Target, the bacterial glycine cleavage system transcriptional repressor: MKHLALAVISKPQFKLMHELLKFVRSCGCNVIEMRWFNPGNEAIGFYLLGGNWNNIAKLEAGIPNIERKYEVTILPRRVELRDAQPDRLLYTIYIMALDRPGILEEVMGFLSGEDVEAVDINGYVFEGRYTKAPISSVSISIAVPSAVLISDFRERFIGFCDDLNLDATLEPDKS

Starting design, a 65-residue minibinder: RRRRRIRPLDPARLDAYLYAYAYLVAIASGREEEFDDWSRQEREIAEFYARRYSLEELEEILRSL

Here is the predicted structure of the unmutated complex.
Amino acid sequence: MKHLALAVISKPQFKLMHELLKFVRSCGCNVIEMRWFNPGNEAIGFYLLGGNWNNIAKLEAGIPNIERKYEVTILPRRVELRDAQPDRLLYTIYIMALDRPGILEEVMGFLSGEDVEAVDINGYVFEGRYTKAPISSVSISIAVPSAVLISDFRERFIGFCDDLNLDATLEPDKS
Amino acid sequence: RRRRRIRPLDPARLDAYLYAYAYLVAIASGREEEFDDWSRQEREIAEFYARRYSLEELEEILRSL
Repeated sequence: MKHLALAVISKPQFKLMHELLKFVRSCGCNVIEMRWFNPGNEAIGFYLLGGNWNNIAKLEAGIPNIERKYEVTILPRRVELRDAQPDRLLYTIYIMALDRPGILEEVMGFLSGEDVEAVDINGYVFEGRYTKAPISSVSISIAVPSAVLISDFRERFIGFCDDLNLDATLEPDKS
Repeated sequence: RRRRRIRPLDPARLDAYLYAYAYLVAIASGREEEFDDWSRQEREIAEFYARRYSLEELEEILRSL
């Protein structure tokens, strides 16, 4: 099985998502992973596709027509899937705080200094219902080396967050 | 194990305490429909803080304001 990653950027178009999925299906490709969101006046999508070499080649050849027809930008990249990391364990960090610049950068700096990989990040700011204050809510999936004593890591992480006035927790990934 | 913060109360923490309080009261009274218009984000913050504080602790915090 061969794999192709697509990054897609376009103006928001009501039918674009379905038309792209129809194109992928018409090439015989399968969608393994997909993410899509609308930052500002743009639509951004990520697709991980699977197929045999014929399916992938057909899809790649058809991209220029799709780009012209829908006025979208598509960046394709042939990729290999990552293997599991058996010497790392998965945890989830949750962070809540009054929003300000730098929260994610500070947390990522801590993780990098601990040799901890972030494998998925979801962060957003929303208006609190009662005070109308901007609330930053961040969820990070992390891969911690199995040699690290998690209770010590948790203490360092919580202490880091306390110093920065961030409310945080660390939990094992749920299955 | 609840973490106690000595840091000043800010508007986001006040919202968080109010979300958690409303969440726990509605659950205790069997009125979960009160969350029907809450966003996913609002439910997440309520659940996050409801795991950290009891209803009694939240009442004490909010009464002291």

The site is mostly β-strand, including target Tyr94, Met96, Leu98, Tyr124, Phe126 and Ile135. It also takes in the Arg129–Thr131 loop and an acidic patch around Asp162 and Asp167. The binder meets it mainly through its N-terminal loop and helices 1 and 3. Residues numbered 94 and above belong to the target, and lower numbers to the binder. All structures and outcomes here are computed rather than measured, and real binding may differ.

## Mutant 1

The first replacements are aspartate 15 to phenylalanine and leucine 18 to methionine, both in helix 1. Asp15 hydrogen-bonds to the backbone of the target's Arg129–Thr131 loop, and Leu18 rests on Tyr130. Predicted affinity is much lower than for the starting design, which remains the running best. No reliable pose emerges. Phenylalanine cannot accept the loop's hydrogen bonds, a plausible cause, though the replacements are not separated.

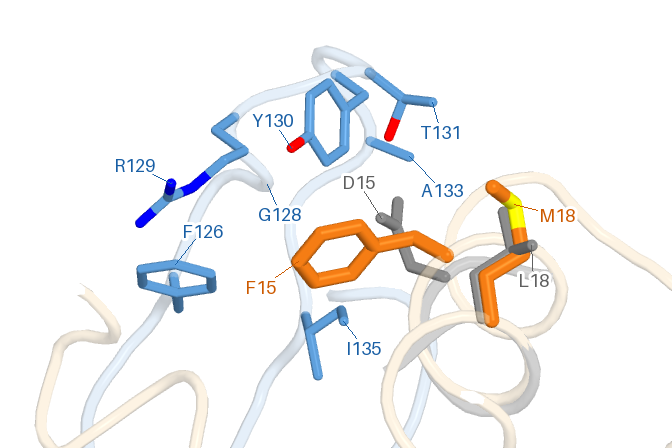
Aspartate 15 to phenylalanine and leucine 18 to methionine beside Arg129–Thr131, with old side chains gray, new ones orange and target residues blue. Each close-up shows one of several predicted models, with close polar atoms joined by dashes; a bond that most other predictions lack is treated as absent in the text.

## Mutant 2

This mutant changes isoleucine 27 to leucine, serine 29 to aspartate, glutamine 41 to isoleucine and glutamate 44 to alanine. Ile27 and Ser29 have no lasting target contact; in helix 3, Gln41 lies against Tyr124 and Phe126, and Glu44 hydrogen-bonds to Tyr124. The set is expected to reduce affinity sharply. The binder's placement becomes uncertain, leaving the cause unresolved.

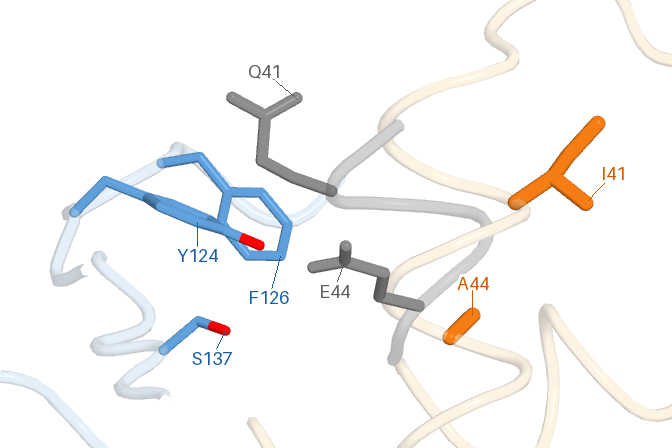
Glutamine 41 to isoleucine and glutamate 44 to alanine near Tyr124 and Phe126, with the mutant laid onto the earlier pose.

## Mutant 3

Alanine 12 to phenylalanine and aspartate 15 to tyrosine accompany tyrosine 49 to alanine and arginine 52 to lysine. Ala12 touches Leu98, Asp15 holds the target loop, Tyr49 contacts Met96 and Asp167, and Arg52 bonds to the Ala168 backbone. Predicted binding is greatly reduced, with no dependable pose. Adding bulk to helix 1 while removing a ring from helix 3 may disturb both contact surfaces.

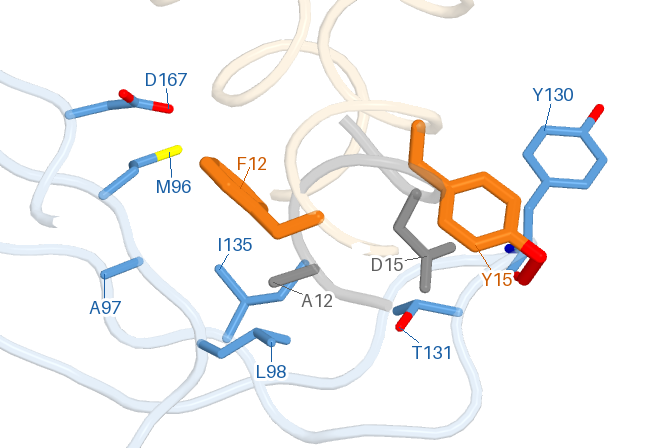
Aspartate 15 to tyrosine and alanine 12 to phenylalanine near Leu98, Tyr130 and Thr131.

## Mutant 4

The replacements are arginine 7 to glutamate and alanine 12 to glycine. Arg7, in the N-terminal loop, hydrogen-bonds to the Asp162 backbone, while Ala12 sits on Leu98. Predicted binding is essentially unchanged, and the starting design is kept. Glu7 brings a like charge near Asp162, and Gly12 only grazes Leu98. A new salt bridge from binder Arg52 to Asp167 may compensate.

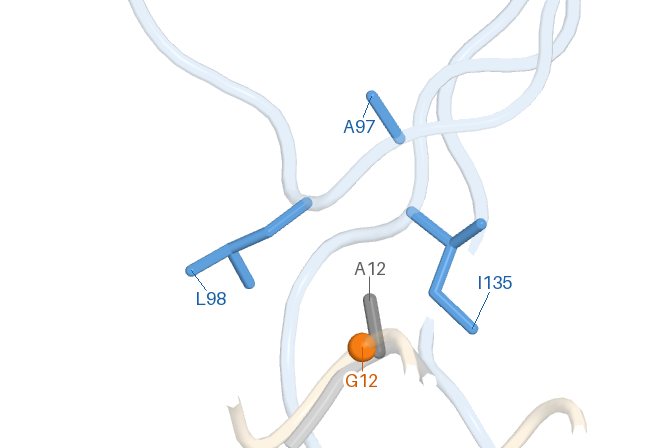
Alanine 12 to glycine beside Ala97, Leu98 and Ile135.

## Mutant 5

Here leucine 18 to serine is paired with glutamate 42 to glutamine. Leu18 contacts Tyr130, and Glu42, in helix 3, forms a salt bridge with Arg129. Predicted affinity is far lower. Ser18 still meets Tyr130, but Gln42 hardly reaches Arg129. Losing the charge pair is a likely contributor, although the smaller side chain at 18 may also matter.

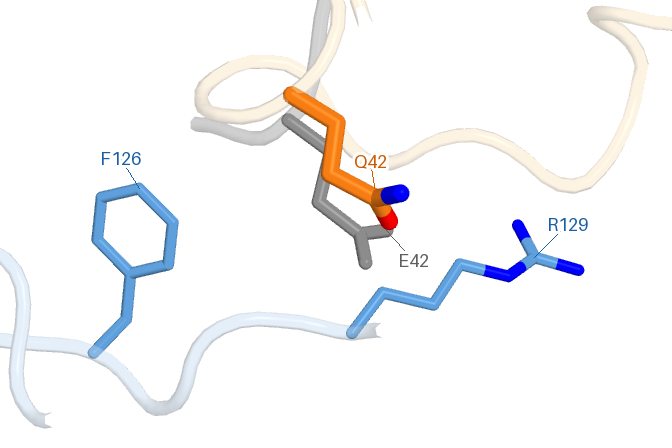
Glutamate 42 to glutamine near Phe126 and Arg129.

## Mutant 6

Arginine 3 to serine and arginine 5 to lysine alter N-terminal residues with no persistent target contact. Predicted affinity stays about level, and neither is adopted. The new residues also stay free of the target. Binder Glu44 loses its hydrogen bond to Tyr124, suggesting that this bond is dispensable.

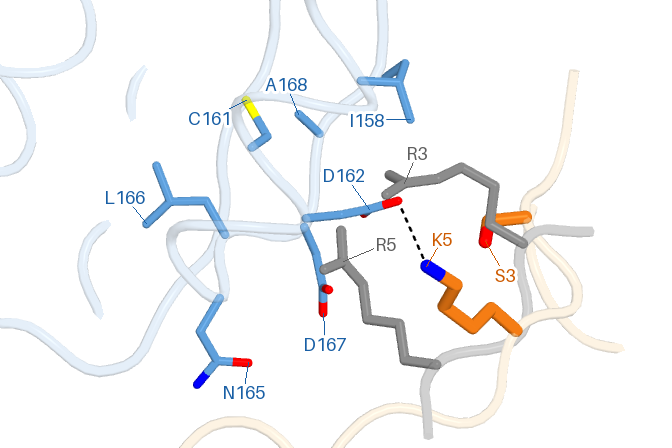
Arginine 5 to lysine and arginine 3 to serine, shown with Asp162, Asn165 and Asp167.

## Mutant 7

This mutant combines aspartate 10 to glutamate with aspartate 15 to asparagine. Asp10, just before helix 1, lies on Leu98; Asp15 bonds to the Arg129–Thr131 backbone. The pair is expected to reduce affinity substantially. Glu10 trades Leu98 for a hydrogen bond to Asn165. Asn15 keeps similar packing but bonds to the backbone of Ala133 instead of Arg129. A carboxylate probably suits the loop's backbone NH groups better than a neutral amide, though position 10 may share the cost.

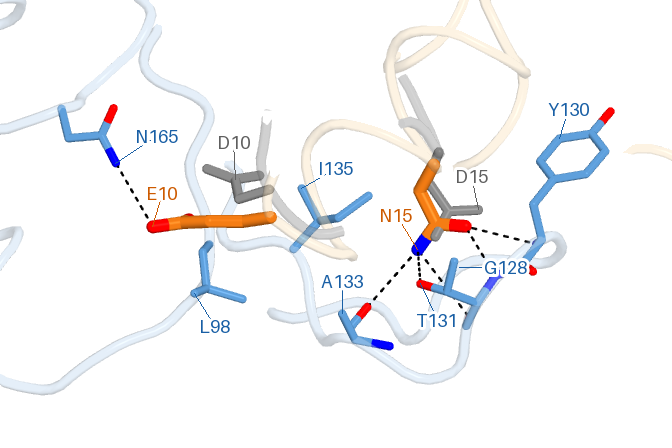
Aspartate 15 to asparagine and aspartate 10 to glutamate near Leu98, Tyr130, Thr131 and Asn165.

## Mutant 8

Arginine 5 to proline changes a residue without steady contacts, and leucine 18 to methionine changes one touching Tyr130. Predicted binding is effectively unchanged, so the starting design stays. Met18 preserves the Tyr130 contact. Its tolerance here points to Phe15 as the main problem in mutant 1.

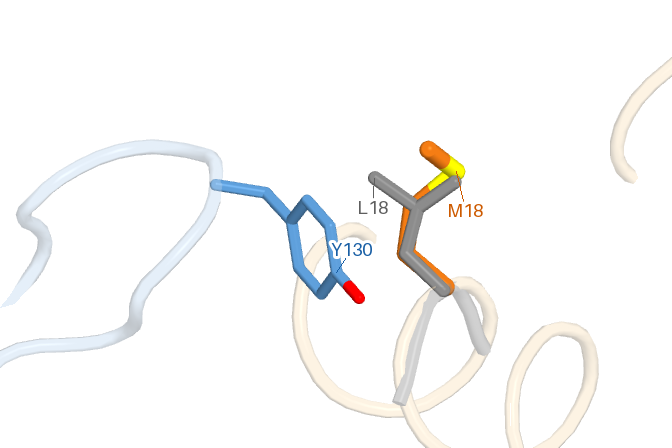
Leucine 18 to methionine beside Tyr130.

## Mutant 9

The replacements are leucine 14 to glycine and glutamine 41 to serine. Leu14 leans on Thr131, and Gln41 on Tyr124 and Phe126. Predicted affinity is lower. Ser41 retains both neighbors and hydrogen-bonds to Tyr124, whereas Gly14 scarcely meets Thr131 and binder Pro11 loses its packing on Thr131 and Ala133. Glycine may loosen the start of helix 1.

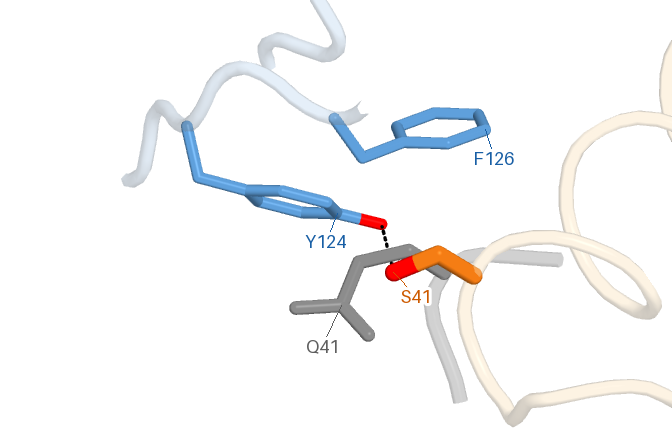
Glutamine 41 to serine beside Tyr124 and Phe126.

## Mutant 10

Alanine 12 to methionine, aspartate 15 to glutamate, glutamine 41 to valine and glutamate 42 to aspartate are made together. The original residues contact Leu98, the Arg129–Thr131 loop, Tyr124 with Phe126, and Arg129, respectively. Predicted binding is severely reduced, and the model finds no convincing pose. Both acids keep their charge but change length, so reach may matter, though the other replacements could equally be responsible.

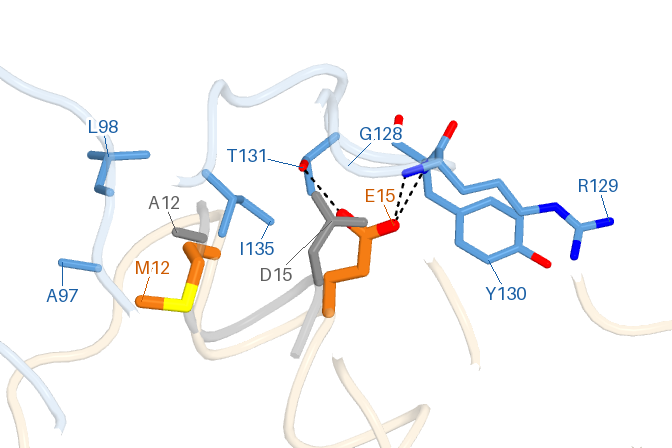
Aspartate 15 to glutamate and alanine 12 to methionine near Leu98 and Arg129–Thr131.

## Mutant 11

This mutant carries aspartate 10 to isoleucine and phenylalanine 48 to tyrosine. Asp10 touches Leu98, while Phe48, in helix 3, spans Tyr94 and Asp167–Thr169. Together they are expected to reduce affinity markedly. Tyr48 hydrogen-bonds to Thr169 but leaves Asp167 and Ala168, and Ile10 moves to Asn165. Binder Pro11 and Arg13 lose hydrogen bonds to Thr131 and Asn165, suggesting a shift in helix 1 that either replacement could cause.

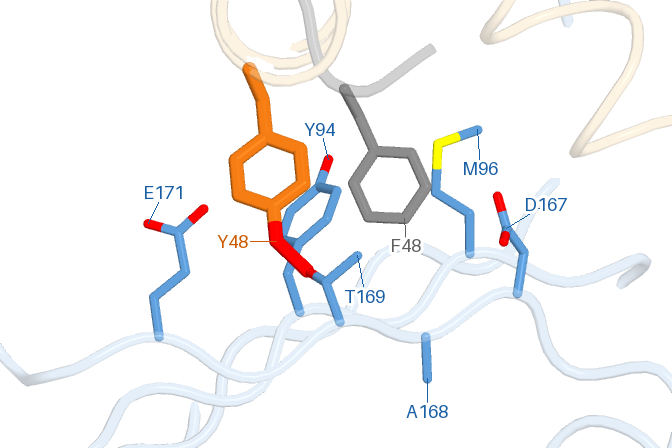
Phenylalanine 48 to tyrosine near Tyr94 and Asp167–Thr169.

## Mutant 12

The replacements are arginine 7 to lysine, leucine 18 to threonine, tryptophan 38 to alanine and arginine 52 to leucine. Arg7 and Arg52 bond to the backbones of Asp162 and Ala168, Leu18 contacts Tyr130, and loop residue Trp38 brushes Arg129 and Tyr130. Predicted binding is improved, and this mutant becomes the running best.

Lys7 forms salt bridges with Asp162 and Asp167 and bonds to the Leu166 backbone. Thr18 keeps Tyr130, Ala38 stays marginal, and Leu52 settles on Thr169. Binder Tyr19 gains Phe126, while Asp37 loses its salt bridge to Arg129. Lysine's fit to the acidic patch is an attractive explanation, but no replacement is tested alone.

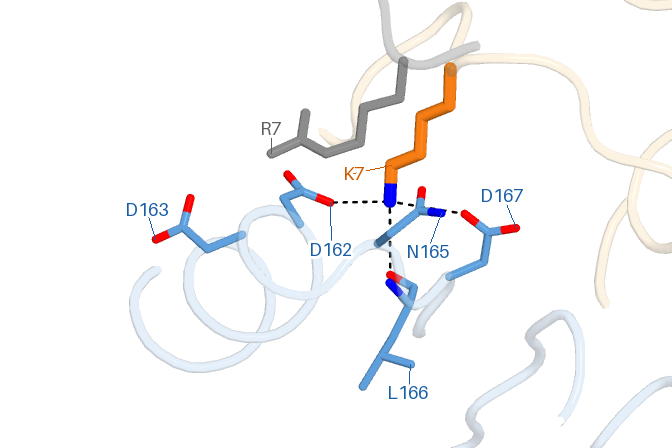
Arginine 7 to lysine near Asp162, Leu166 and Asp167.

## Mutant 13

Lysine 7 to arginine joins leucine 14 to asparagine, glutamate 42 to glutamine and glutamate 44 to serine. Lys7 bridges Asp162 and Asp167, Leu14 touches Thr131, Glu42 pairs with Arg129, and Glu44 bonds to Tyr124. Against the new running best, predicted affinity is much lower. Arg7, Asn14 and Ser44 make only glancing contacts, and Gln42 bonds to the Glu127 backbone. The salt bridges lost at 7 and 42 probably contribute.

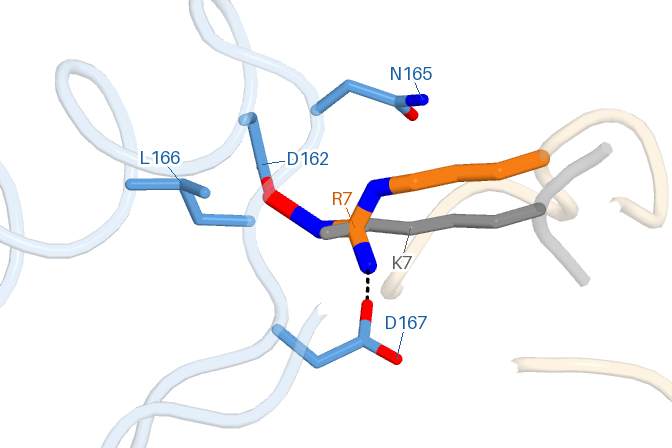
Lysine 7 to arginine near Asp162, Asn165 and Asp167.

## Mutant 14

Arginine 1 to lysine is combined with isoleucine 45 to tryptophan. Arg1 has no lasting contact; Ile45, in helix 3, sits against Met96, Phe126 and Ile135. Predicted binding is reduced. Lys1 remains free, while Trp45 extends to Gly128 and Arg129. Binder Tyr19 loses Phe126 and its bond to the Arg129 backbone, and Leu14 leaves Thr131, so the large ring seems to displace helix 1.

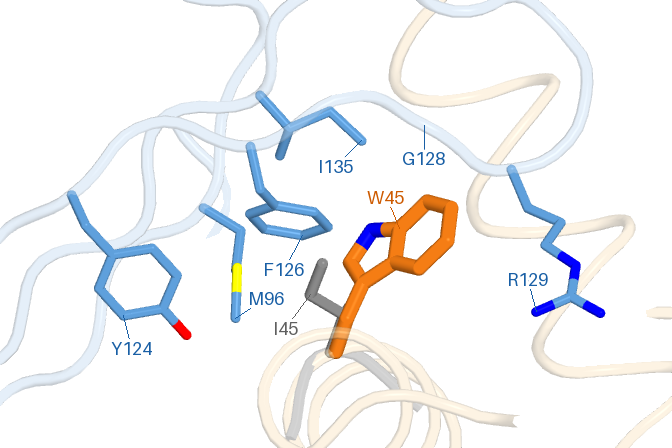
Isoleucine 45 to tryptophan among Met96, Phe126, Arg129 and Ile135.

## Mutant 15

This mutant makes alanine 22 to arginine and isoleucine 45 to alanine. Ala22, in helix 1, has no steady target partner, whereas Ile45 contacts Met96, Phe126 and Ile135. The pair is expected to enhance affinity and is carried forward as the running best.

Arg22 hydrogen-bonds to Tyr130, and Ala45 touches only Met96. Binder Asp37 regains its salt bridge to Arg129 and adds a backbone hydrogen bond, while Ala12 reaches Ile135. A small residue at 45 may allow closer seating, consistent with the tryptophan result, but Arg22 could also supply the gain.

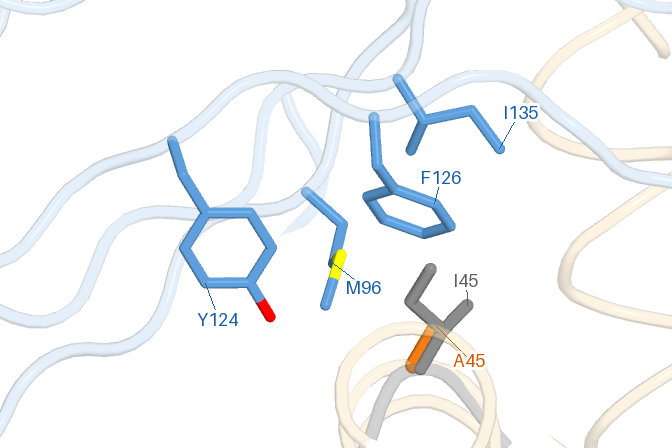
Isoleucine 45 to alanine near Met96, Phe126 and Ile135.

## Mutant 16

Arginine 13 to leucine and tyrosine 17 to isoleucine both lie in helix 1. Arg13 hydrogen-bonds to Asn165 and pairs with Asp167, which Tyr17 only skims. Predicted affinity is far lower, and no pose is trustworthy. Leucine can replace none of arginine's polar bonds, the likelier cause, though Tyr17 might also support the fold.

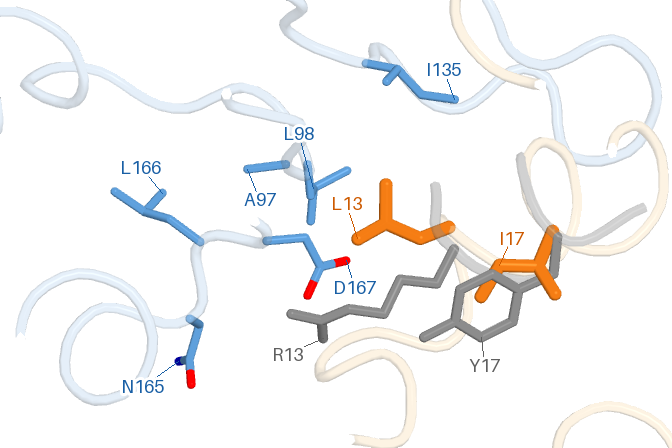
Arginine 13 to leucine and tyrosine 17 to isoleucine near Asn165 and Asp167.

## Mutant 17

The replacements are arginine 5 to valine and alanine 12 to glutamate. Arg5 lightly touches Asp162, and Ala12 fits against Leu98 and Ile135. Predicted binding is strongly reduced. Val5 has no stable contact; Glu12 keeps Leu98 and bonds to Asn165 but leaves Ile135. Binder Lys7 loses its Leu166 bond, and Asp10 loses Leu98. Since position 5 tolerated earlier changes, a larger, charged residue in the hydrophobic spot at 12 is the likelier problem.

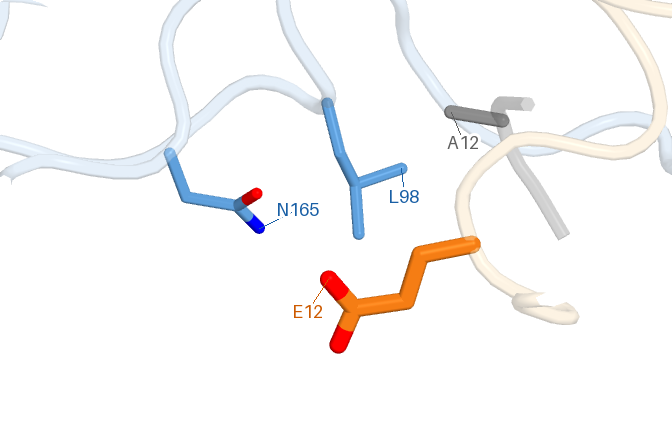
Alanine 12 to glutamate near Leu98 and Asn165, with the old binder laid onto the new pose.

## Mutant 18

Proline 8 to valine comes with glutamine 41 to arginine, glutamate 44 to lysine and phenylalanine 48 to leucine. Pro8 grazes Asn165, Gln41 and Glu44 engage Tyr124, and Phe48 covers Tyr94–Met96 and Asp167–Thr169. The combination is expected to reduce affinity greatly. Val8 has no steady partner, Arg41 still lies on Tyr124 and Phe126, Lys44 makes no hydrogen bond, and Leu48 retains only Tyr94 and Met96. Reduced coverage may contribute, as may binder Arg22 now lying near the like-charged Arg129.

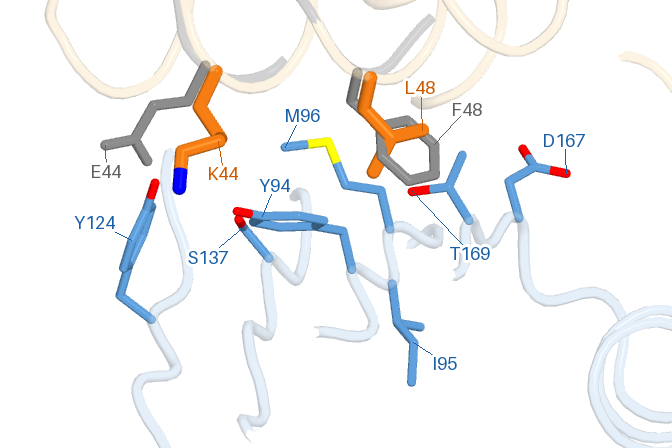
Phenylalanine 48 to leucine and glutamate 44 to lysine near Tyr94, Met96, Tyr124 and Thr169.

## Final design and target preferences

The best design overall is mutant 15: RRRRRIKPLDPARLDAYTYAYRYLVAIASGREEEFDDASRQEREAAEFYARLYSLEELEEILRSL

It differs from the start at Lys7, Thr18, Arg22, Ala38, Ala45 and Leu52, with higher predicted affinity and a confidently modelled interface.

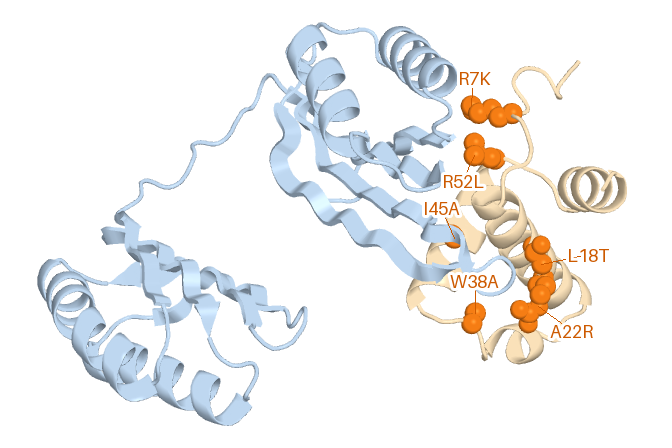
The final complex, with the target pale blue, the binder pale orange and side chains that differ from the start as orange spheres.

The predictions favor a binder that holds the target's Arg129–Thr131 loop with aspartate at 15, supported by Pro11, Leu14 and Tyr19, and offers Arg129 acidic partners at 37 and 42. At the acidic patch around Asp162 and Asp167, they favor lysine at 7 and arginine at 13. Across the strands, they favor phenylalanine at 48, Tyr49 on Met96 and Asp167, and small side chains at 12 and 45. Arg22 adds a bond to Tyr130, while positions 3, 5 and 18 appear more permissive.

Because the replacements come in groups, these preferences are inferences. The predictions argue against replacing Asp15 or Glu42 even conservatively, removing the charge at 13, altering Asp10 or Phe48, and putting bulky residues at 12 or 45.